Engineer: A tyrosine sits one helical turn beyond a pair of aspartates at this site on a diguanylate cyclase from Candidatus Marinimicrobia.

The target is MDGLTGVLNHRAFKEKLFEEVYRARRYDHSLTLMMMDLDDFKKINDTHGHLYGDYMLRIVADIIKNNIRMVDIVARYGGEEFTVILANAEKEAAMGTAQRIRQKIAEYPFEQDGIRASVTVSIGMASFPEDSHDGISLIQVADDAMYKAKRAGKNRVEIYHKPNGGS

The starting minibinder is SSDERDREIRALQDEGNRLGNSERDEAAFEEYLDLMDRIHDARKAVRESGGDEEDLRRLDEAFERAQRFLRDNQ

A model of the two together, with the target as the first chain:
């Protein structure tokens, strides 16, 4: 478990992802991976200090946990990165969940010790088996979609589309 | 620096090729997981430095080379 946020840590996430991909393959189900990265989080730490950033990460983790199903999995993948595994879900059907999480983070009135701030999140999604044949590849293609979200203006959700994959 | 970035990417590409051609065992699998993390971190660093497309392409190659570790054939 991640000591700051109480969600899964990076190592536990990868183990769980391998298990969920195995299960999805065995039972011929889809799963969707969401890669999330807080927008301009370095600026928060630089402006308000590391303790404020930690406060913000705790709240973000709680928002994600409260907006996914019990069977879904949330982890802290890196310093400002979160991942969600949406069990038995296609990426198009997961859009509602991703947009709800994005909106709730964007609207949250962060305040600690009289300091008010806001943050947004960029989200990329990809699905097994449509977009990848294994769990590690799924992480990269979801990350590619998240990067497109950042380039498109941040505070948005992008779905991975295969290059030359057609309409 | 650009020289330091180039050296790092080249090292990741070389490591990816080595692991992709290696025998599967528990130690090699741990190295594979570590390499994937380092490639992810390198991609993030490149993106934060302006997103040089050639550097990103080279890191994608490093990832692809390492993925051969998961296959049966060499």
């Amino acid at each position: 478990m991640d000591g700051l946020t109480g969600v899964l840590n990076h190592r536990a996430f990868k183990e769980k992802l391998f298990e969920e991909v195995y299960r999805a393959r065995r039972y011929d189900h889809s799963l969707t991976l969401m890669m999330m990265d807080l927008d301009d989080f370095k600026k928060i730490n630089d402006t308000h200090g590391h303790l404020y950033g930690d406060y913000m990460l705790r709240i973000v983790a709680d928002i994600i946990k409260n907006n996914i199903r019990m069977v879904d999995i949330v982890a802290r993948y890196g310093g400002e990165e979160f991942t969600v595994i949406l069990a038995n879900a296609e990426k198009e059907a997961a859009m509602g969940t991703a947009q709800r999480i994005r909106q709730k983070i964007a609207e949250y009135p962060f305040e600690q010790d009289g300091i008010r701030a806001s943050v947004t999140v960029s989200i990329g999604m990809a699905s097994f088996p449509e977009d990848s044949h294994d769990g590690i590849s799924l992480i990269q293609v979801a990350d590619d979609a998240m990067y497109k979200a950042k380039r498109a203006g941040k505070n948005r959700v992008e779905i991975y589309h295969k290059p030359n994959g057609g309409s | 620096s650009s020289d330091e970035r180039d050296r790092e990417i080249r090292a990741l590409q070389d490591e990816g090729n080595r692991l992709g051609n290696s025998e599967r065992d528990e130690a090699a699998f741990e190295e594979y997981l570590d390499l994937m993390d380092r490639i992810h971190d390198a991609r993030k660093a490149v993106r934060e430095s302006g997103g040089d497309e050639e550097d990103l392409r080279r890191l994608d190659e490093a990832f692809e080379r390492a993925q051969r570790f998961l296959r049966d054939n060499q």

What holds them together?

Analyst: The binder's second helix lays hydrophobic residues against target Phe18 and Ile136 and basic ones against target acids, with the third helix alongside. Nothing here is made or measured; structures and outcomes alike are predictions.

Engineer: What about histidine in place of binder Gln67, which hydrogen-bonds to target Ser137?

Analyst: It ranks far higher and becomes the running best. His67 hydrogen-bonds to target Asp134 and packs against Ile136, as binder Leu70 now does too. The ring probably suits a spot with both polar and hydrophobic neighbours.

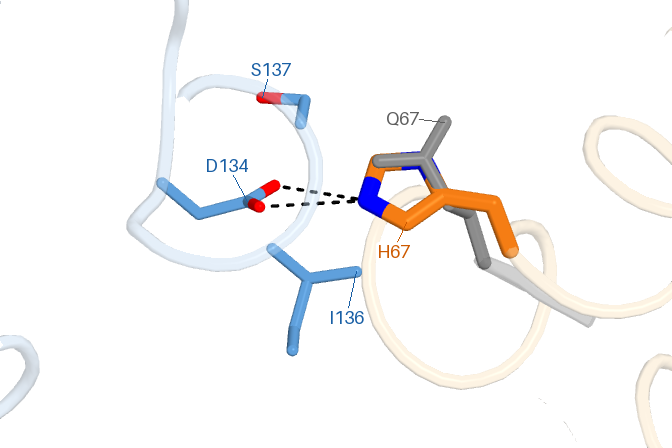
Histidine in place of Gln67 near target Asp134, Ile136 and Ser137, with the old side chain gray, the new orange and target residues blue. Throughout, dashed lines are the polar contacts of just the one model drawn; the discussion ignores those that don't recur across predictions.

Engineer: And serine in place of Leu33, which rests on target Phe18?

Analyst: The predicted effect is negative, so leucine stays. Ser33 hydrogen-bonds to target Lys14 but leaves Phe18, and polar bonds apparently do not repay the lost hydrophobic cover.

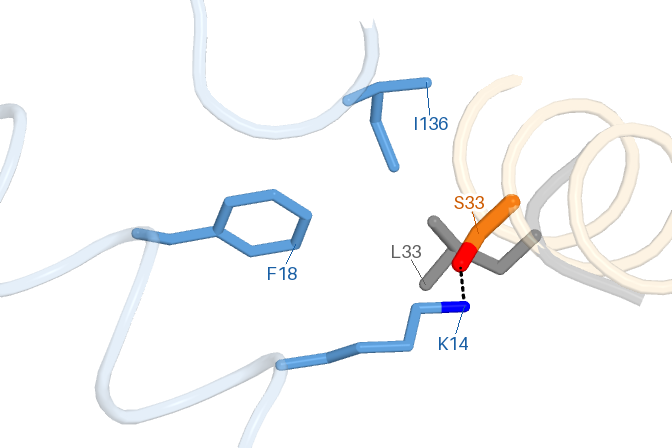
Serine in place of Leu33, with target Lys14, Phe18 and Ile136.

Engineer: Take tyrosine in place of Phe29, proline in place of Tyr32 and lysine in place of Met36. Phe29 touches target Phe18, the others Ile136.

Analyst: That mutant ranks far worse, with no reliable binding arrangement. Proline may disrupt the helix and lysine puts charge on a hydrophobic patch, but their effects are inseparable here.

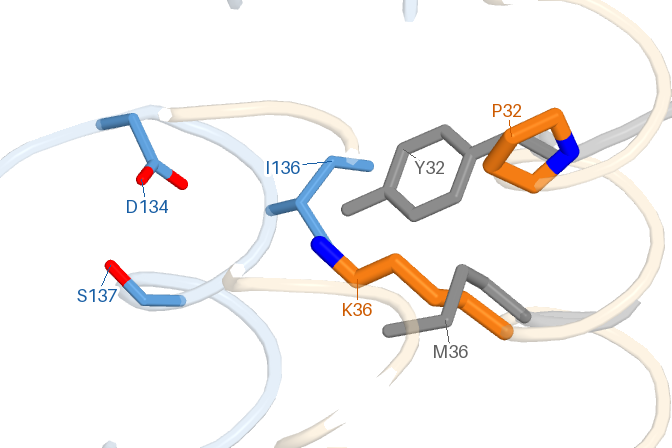
Lysine in place of Met36 and proline in place of Tyr32, overlaid on the earlier pose near target Asp134, Ile136 and Ser137.

Engineer: What of isoleucine in place of Leu12, which has no lasting target contact?

Analyst: It is predicted to be advantageous and is carried forward. Ile12 also stays off the target. Binder His40 gains packing on target Asp143, while binder Tyr32 and Leu70 lose Ile136, which offers no clear explanation.

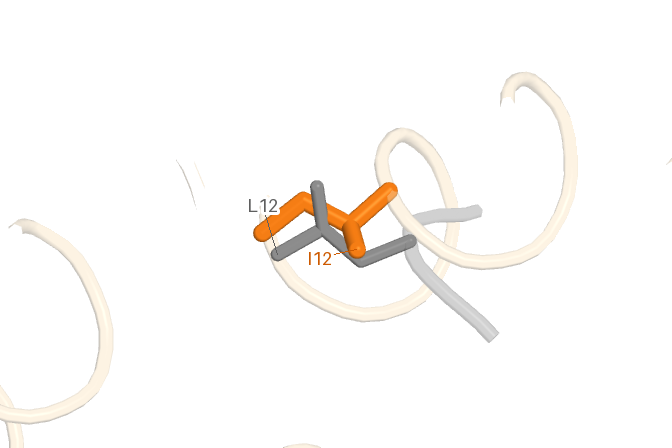
Isoleucine in place of Leu12, with no target residue close enough to draw.

Engineer: Consider alanine in place of Gly51, tyrosine in place of Phe63 and asparagine in place of His67. Gly51 grazes target Tyr147, Phe63 packs against Ile136 and Gln140, and His67 holds Asp134 and Ile136.

Analyst: By the score, this is far inferior. Ala51 still grazes Tyr147, Tyr63 keeps only Gln140, and Asn67 merely brushes Asp134 and Ser137. The third helix's reduced grip is a plausible cause.

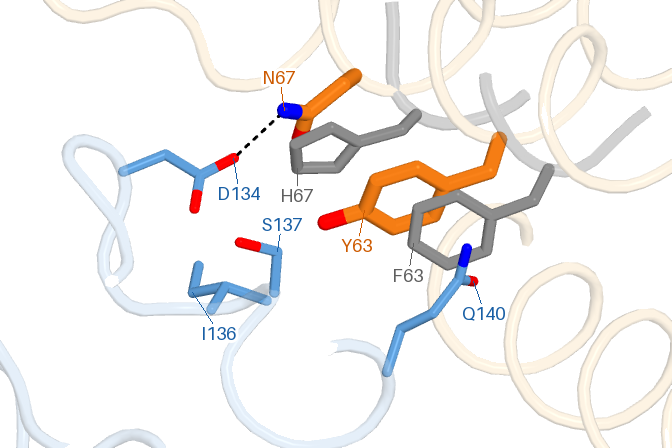
Tyrosine in place of Phe63 and asparagine in place of His67, with target Asp134, Ile136, Ser137 and Gln140.

Engineer: How about arginine in place of His40, Ala45 and Phe63? His40 lies against target Tyr77, Glu81 and Asp143, hydrogen-bonding to Glu81. Ala45 has no steady partner, and Phe63 covers target Ile136 and Gln140.

Analyst: The predicted effect is strongly negative, and the complex becomes uncertain. Despite the nearby acids, long charged chains may fit poorly where two rings sat.

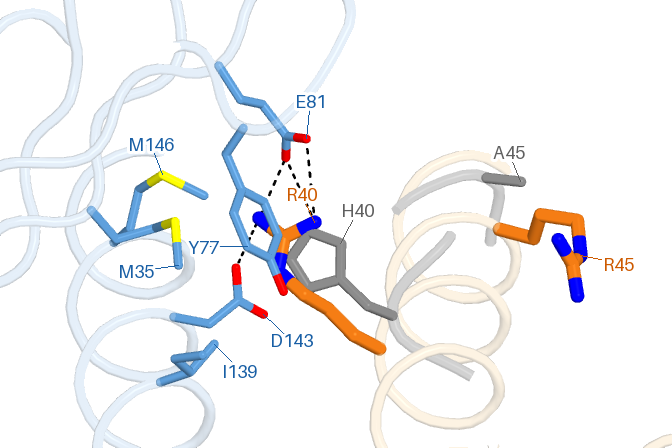
Arginine in place of His40 and Ala45, near target Tyr77, Glu81 and Asp143.

Engineer: And aspartate in place of Gly51, the loop residue grazing target Tyr147?

Analyst: It ranks lower and is dropped. Asp51 packs and hydrogen-bonds with Tyr147 and forms a salt bridge with target Arg151. However, binder His40 and Lys44 lose packing on target Glu81, which may outweigh those gains.

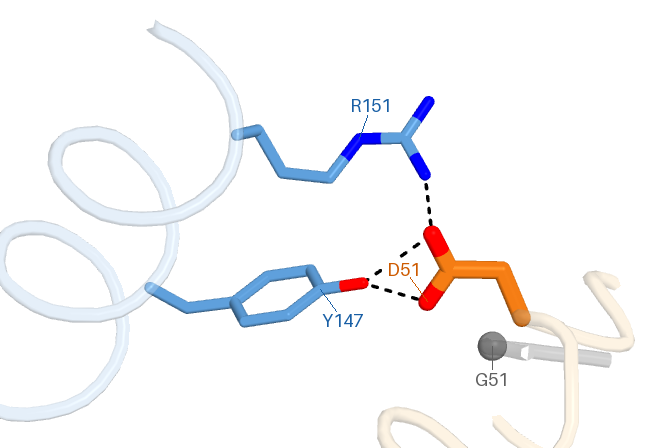
Aspartate in place of Gly51, with target Tyr147 and Arg151.

Engineer: Take isoleucine in place of Leu19, threonine in place of Asp25 and asparagine in place of Asp60. Only Asp60 reaches the target, brushing Gln140.

Analyst: Superior by the score, this becomes the running best. The new residues touch no more than the old, though binder Tyr32 regains target Ile136. Shedding two negative charges might help against an acidic site, but no single mutation can be credited.

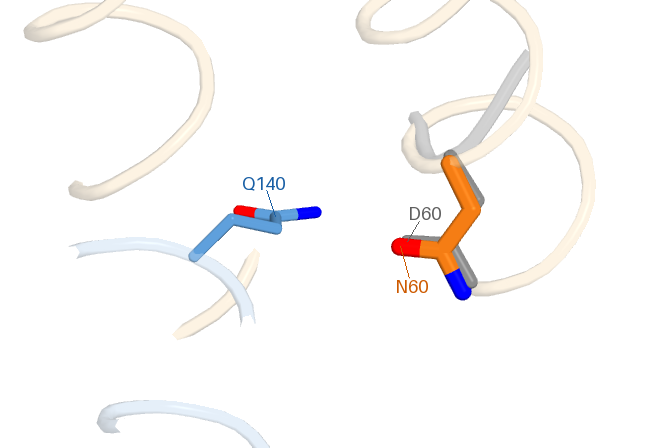
Asparagine in place of Asp60, with target Gln140.

Engineer: What about isoleucine in place of Met36, methionine in place of Arg47 and lysine in place of Glu48? Met36 touches target Ile136, Arg47 bridges Asp143 and Asp144 while lying on Tyr147, and Glu48 sits near the like-charged Glu80.

Analyst: Together they are predicted to be severely damaging, leaving no dependable pose. Methionine cannot form arginine's salt bridges, a loss that may swamp any relief of repulsion.

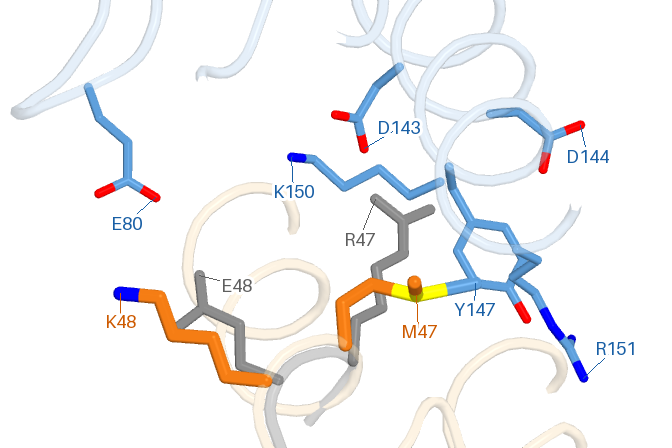
Methionine in place of Arg47 and lysine in place of Glu48, near target Glu80, Asp143, Asp144 and Tyr147.

Engineer: Suppose methionine in place of Arg47 comes with histidine in place of Tyr32 and serine in place of Phe63, two rings that touch target Ile136?

Analyst: It ranks far lower, with no trustworthy placement. Losing both salt bridges and hydrophobic cover probably undermines two parts of the interface.

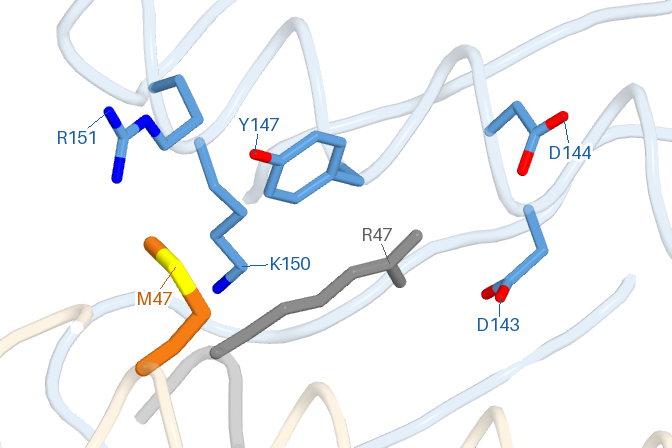
Methionine in place of Arg47, near target Asp143, Asp144 and Tyr147.

Engineer: Consider valine in place of Phe29, arginine in place of binder Asp37 and serine in place of Asn60. Phe29 meets target Phe18, Asp37 bonds with His10 and Lys14, and Asn60 skims Gln140.

Analyst: This ranks worse. Val29 and Ser60 have no steady partners, and Arg37 keeps only packing on His10. Reversing the charge beside Lys14 and uncovering Phe18 could both contribute.

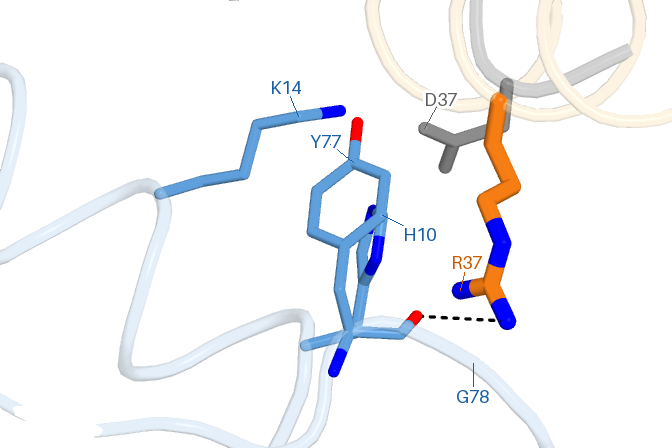
Arginine in place of binder Asp37, near target His10 and Lys14.

Engineer: What about asparagine in place of binder Asp37, glutamine in place of His40 and lysine in place of Arg47? The originals engage target His10 and Lys14, the area around Glu81, and the aspartate pair, respectively.

Analyst: The mutant is far inferior by the score and cannot be placed with confidence. These conservative-looking swaps remove a charge, a ring and a forked guanidinium group, any of which may matter.

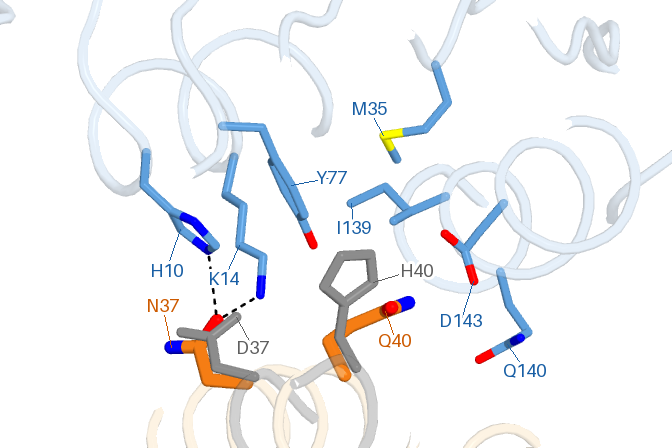
Glutamine in place of His40 and asparagine in place of binder Asp37, near target His10, Lys14, Tyr77 and Asp143.

Engineer: How does aspartate in place of Gly51, still grazing target Tyr147, fare on the current running best?

Analyst: It is predicted to be tolerated, ranking about level, and glycine stays. Asp51 again engages target Tyr147 and Arg151, now without losses elsewhere. These peripheral bonds seem to add little, perhaps because water competes for them.

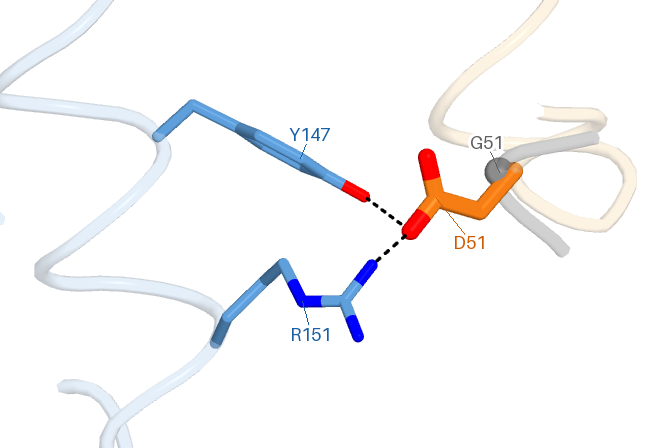
Aspartate in place of Gly51, beside target Tyr147 and Arg151.

Engineer: Take glutamate in place of Arg43, asparagine in place of Lys44 and tyrosine in place of Arg47. Both arginines pair with target Asp143 and Asp144, and Lys44 with target Asp37 and Glu80.

Analyst: The predicted effect is heavily negative, with no credible pose. Removing three positive charges and adding a negative one likely turns attraction into repulsion.

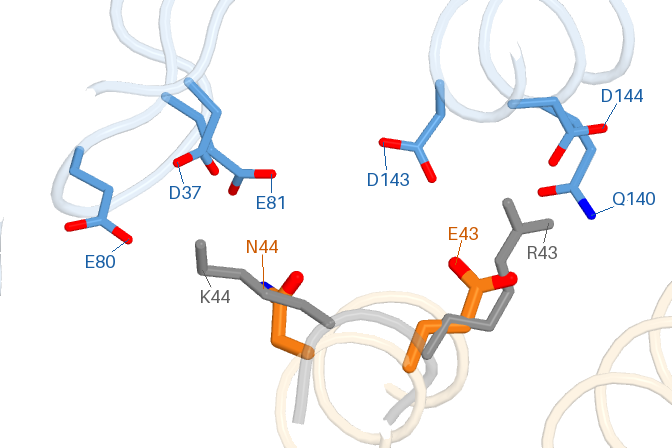
Glutamate in place of Arg43 and asparagine in place of Lys44, overlaid on the earlier pose near target Asp37, Glu80, Asp143 and Asp144.

Engineer: And glutamine in place of His40 alone, where the ring meets target Tyr77, Glu81 and Asp143?

Analyst: It ranks far worse, and the binder's position becomes uncertain. Glutamine can also hydrogen-bond, so the ring's shape and packing probably matter. This mutation could by itself account for the earlier triple mutant containing it.

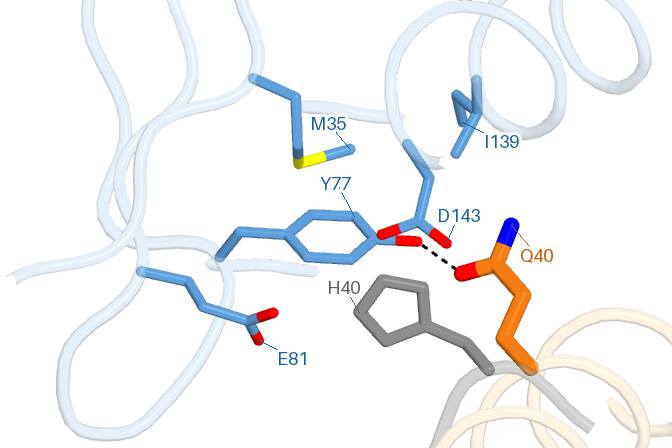
Glutamine in place of His40, near target Tyr77, Glu81 and Asp143.

Engineer: What of alanine in place of Gly16, phenylalanine in place of Arg24 and glycine in place of Ala66, none in regular contact with the target?

Analyst: The combination ranks higher and is kept. The replacements also stay off the target, so contacts do not explain the gain.

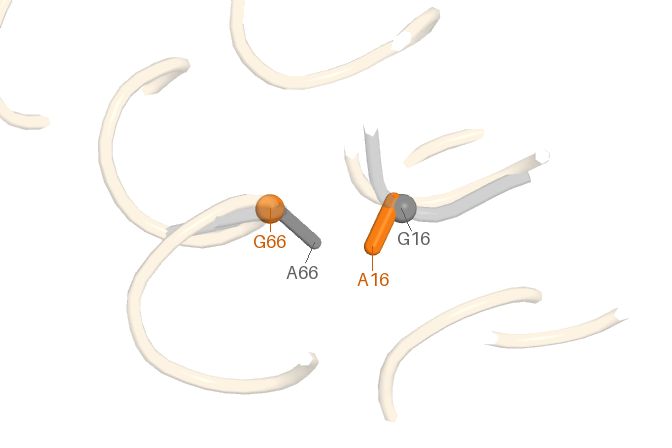
Alanine in place of Gly16 and glycine in place of Ala66, with no target residue close enough to draw.

Engineer: Which design comes out on top?

Analyst: That last mutant, which ranks far above the start and has a confidently predicted interface. It carries Ile12, Ala16, Ile19, Phe24, Thr25, Asn60, Gly66 and His67.

Its sequence is SSDERDREIRAIQDEANRIGNSEFTEAAFEEYLDLMDRIHDARKAVRESGGDEEDLRRLNEAFERGHRFLRDNQ

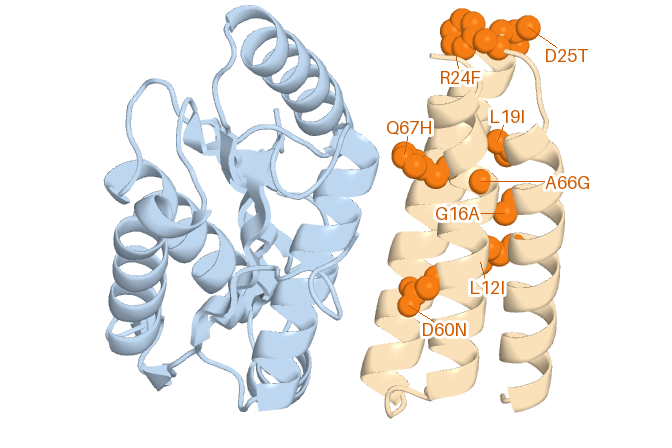
The final complex, target pale blue and binder pale orange, with side chains that differ from the start as orange spheres.

Engineer: So what does this target want?

Analyst: The predictions favor histidine at binder position 40, against target Tyr77 and Glu81, histidine at 67, against Asp134 and Ile136, and leucine at 33, over Phe18. Single mutations support those three.

The other preferences rest on contacts and combined mutations. Binder Phe29 adds hydrophobic cover on target Phe18, as do Tyr32, Met36, Phe63 and Leu70 around Ile136. Binder Arg43, Lys44 and Arg47 supply positive charge to the target's acids, while binder Asp37 complements target His10 and Lys14.

The predictions argue against polar residues on the hydrophobic patches, stripping or reversing those paired charges, and replacing His40 with glutamine. Extra bonds from position 51 bring no predicted benefit.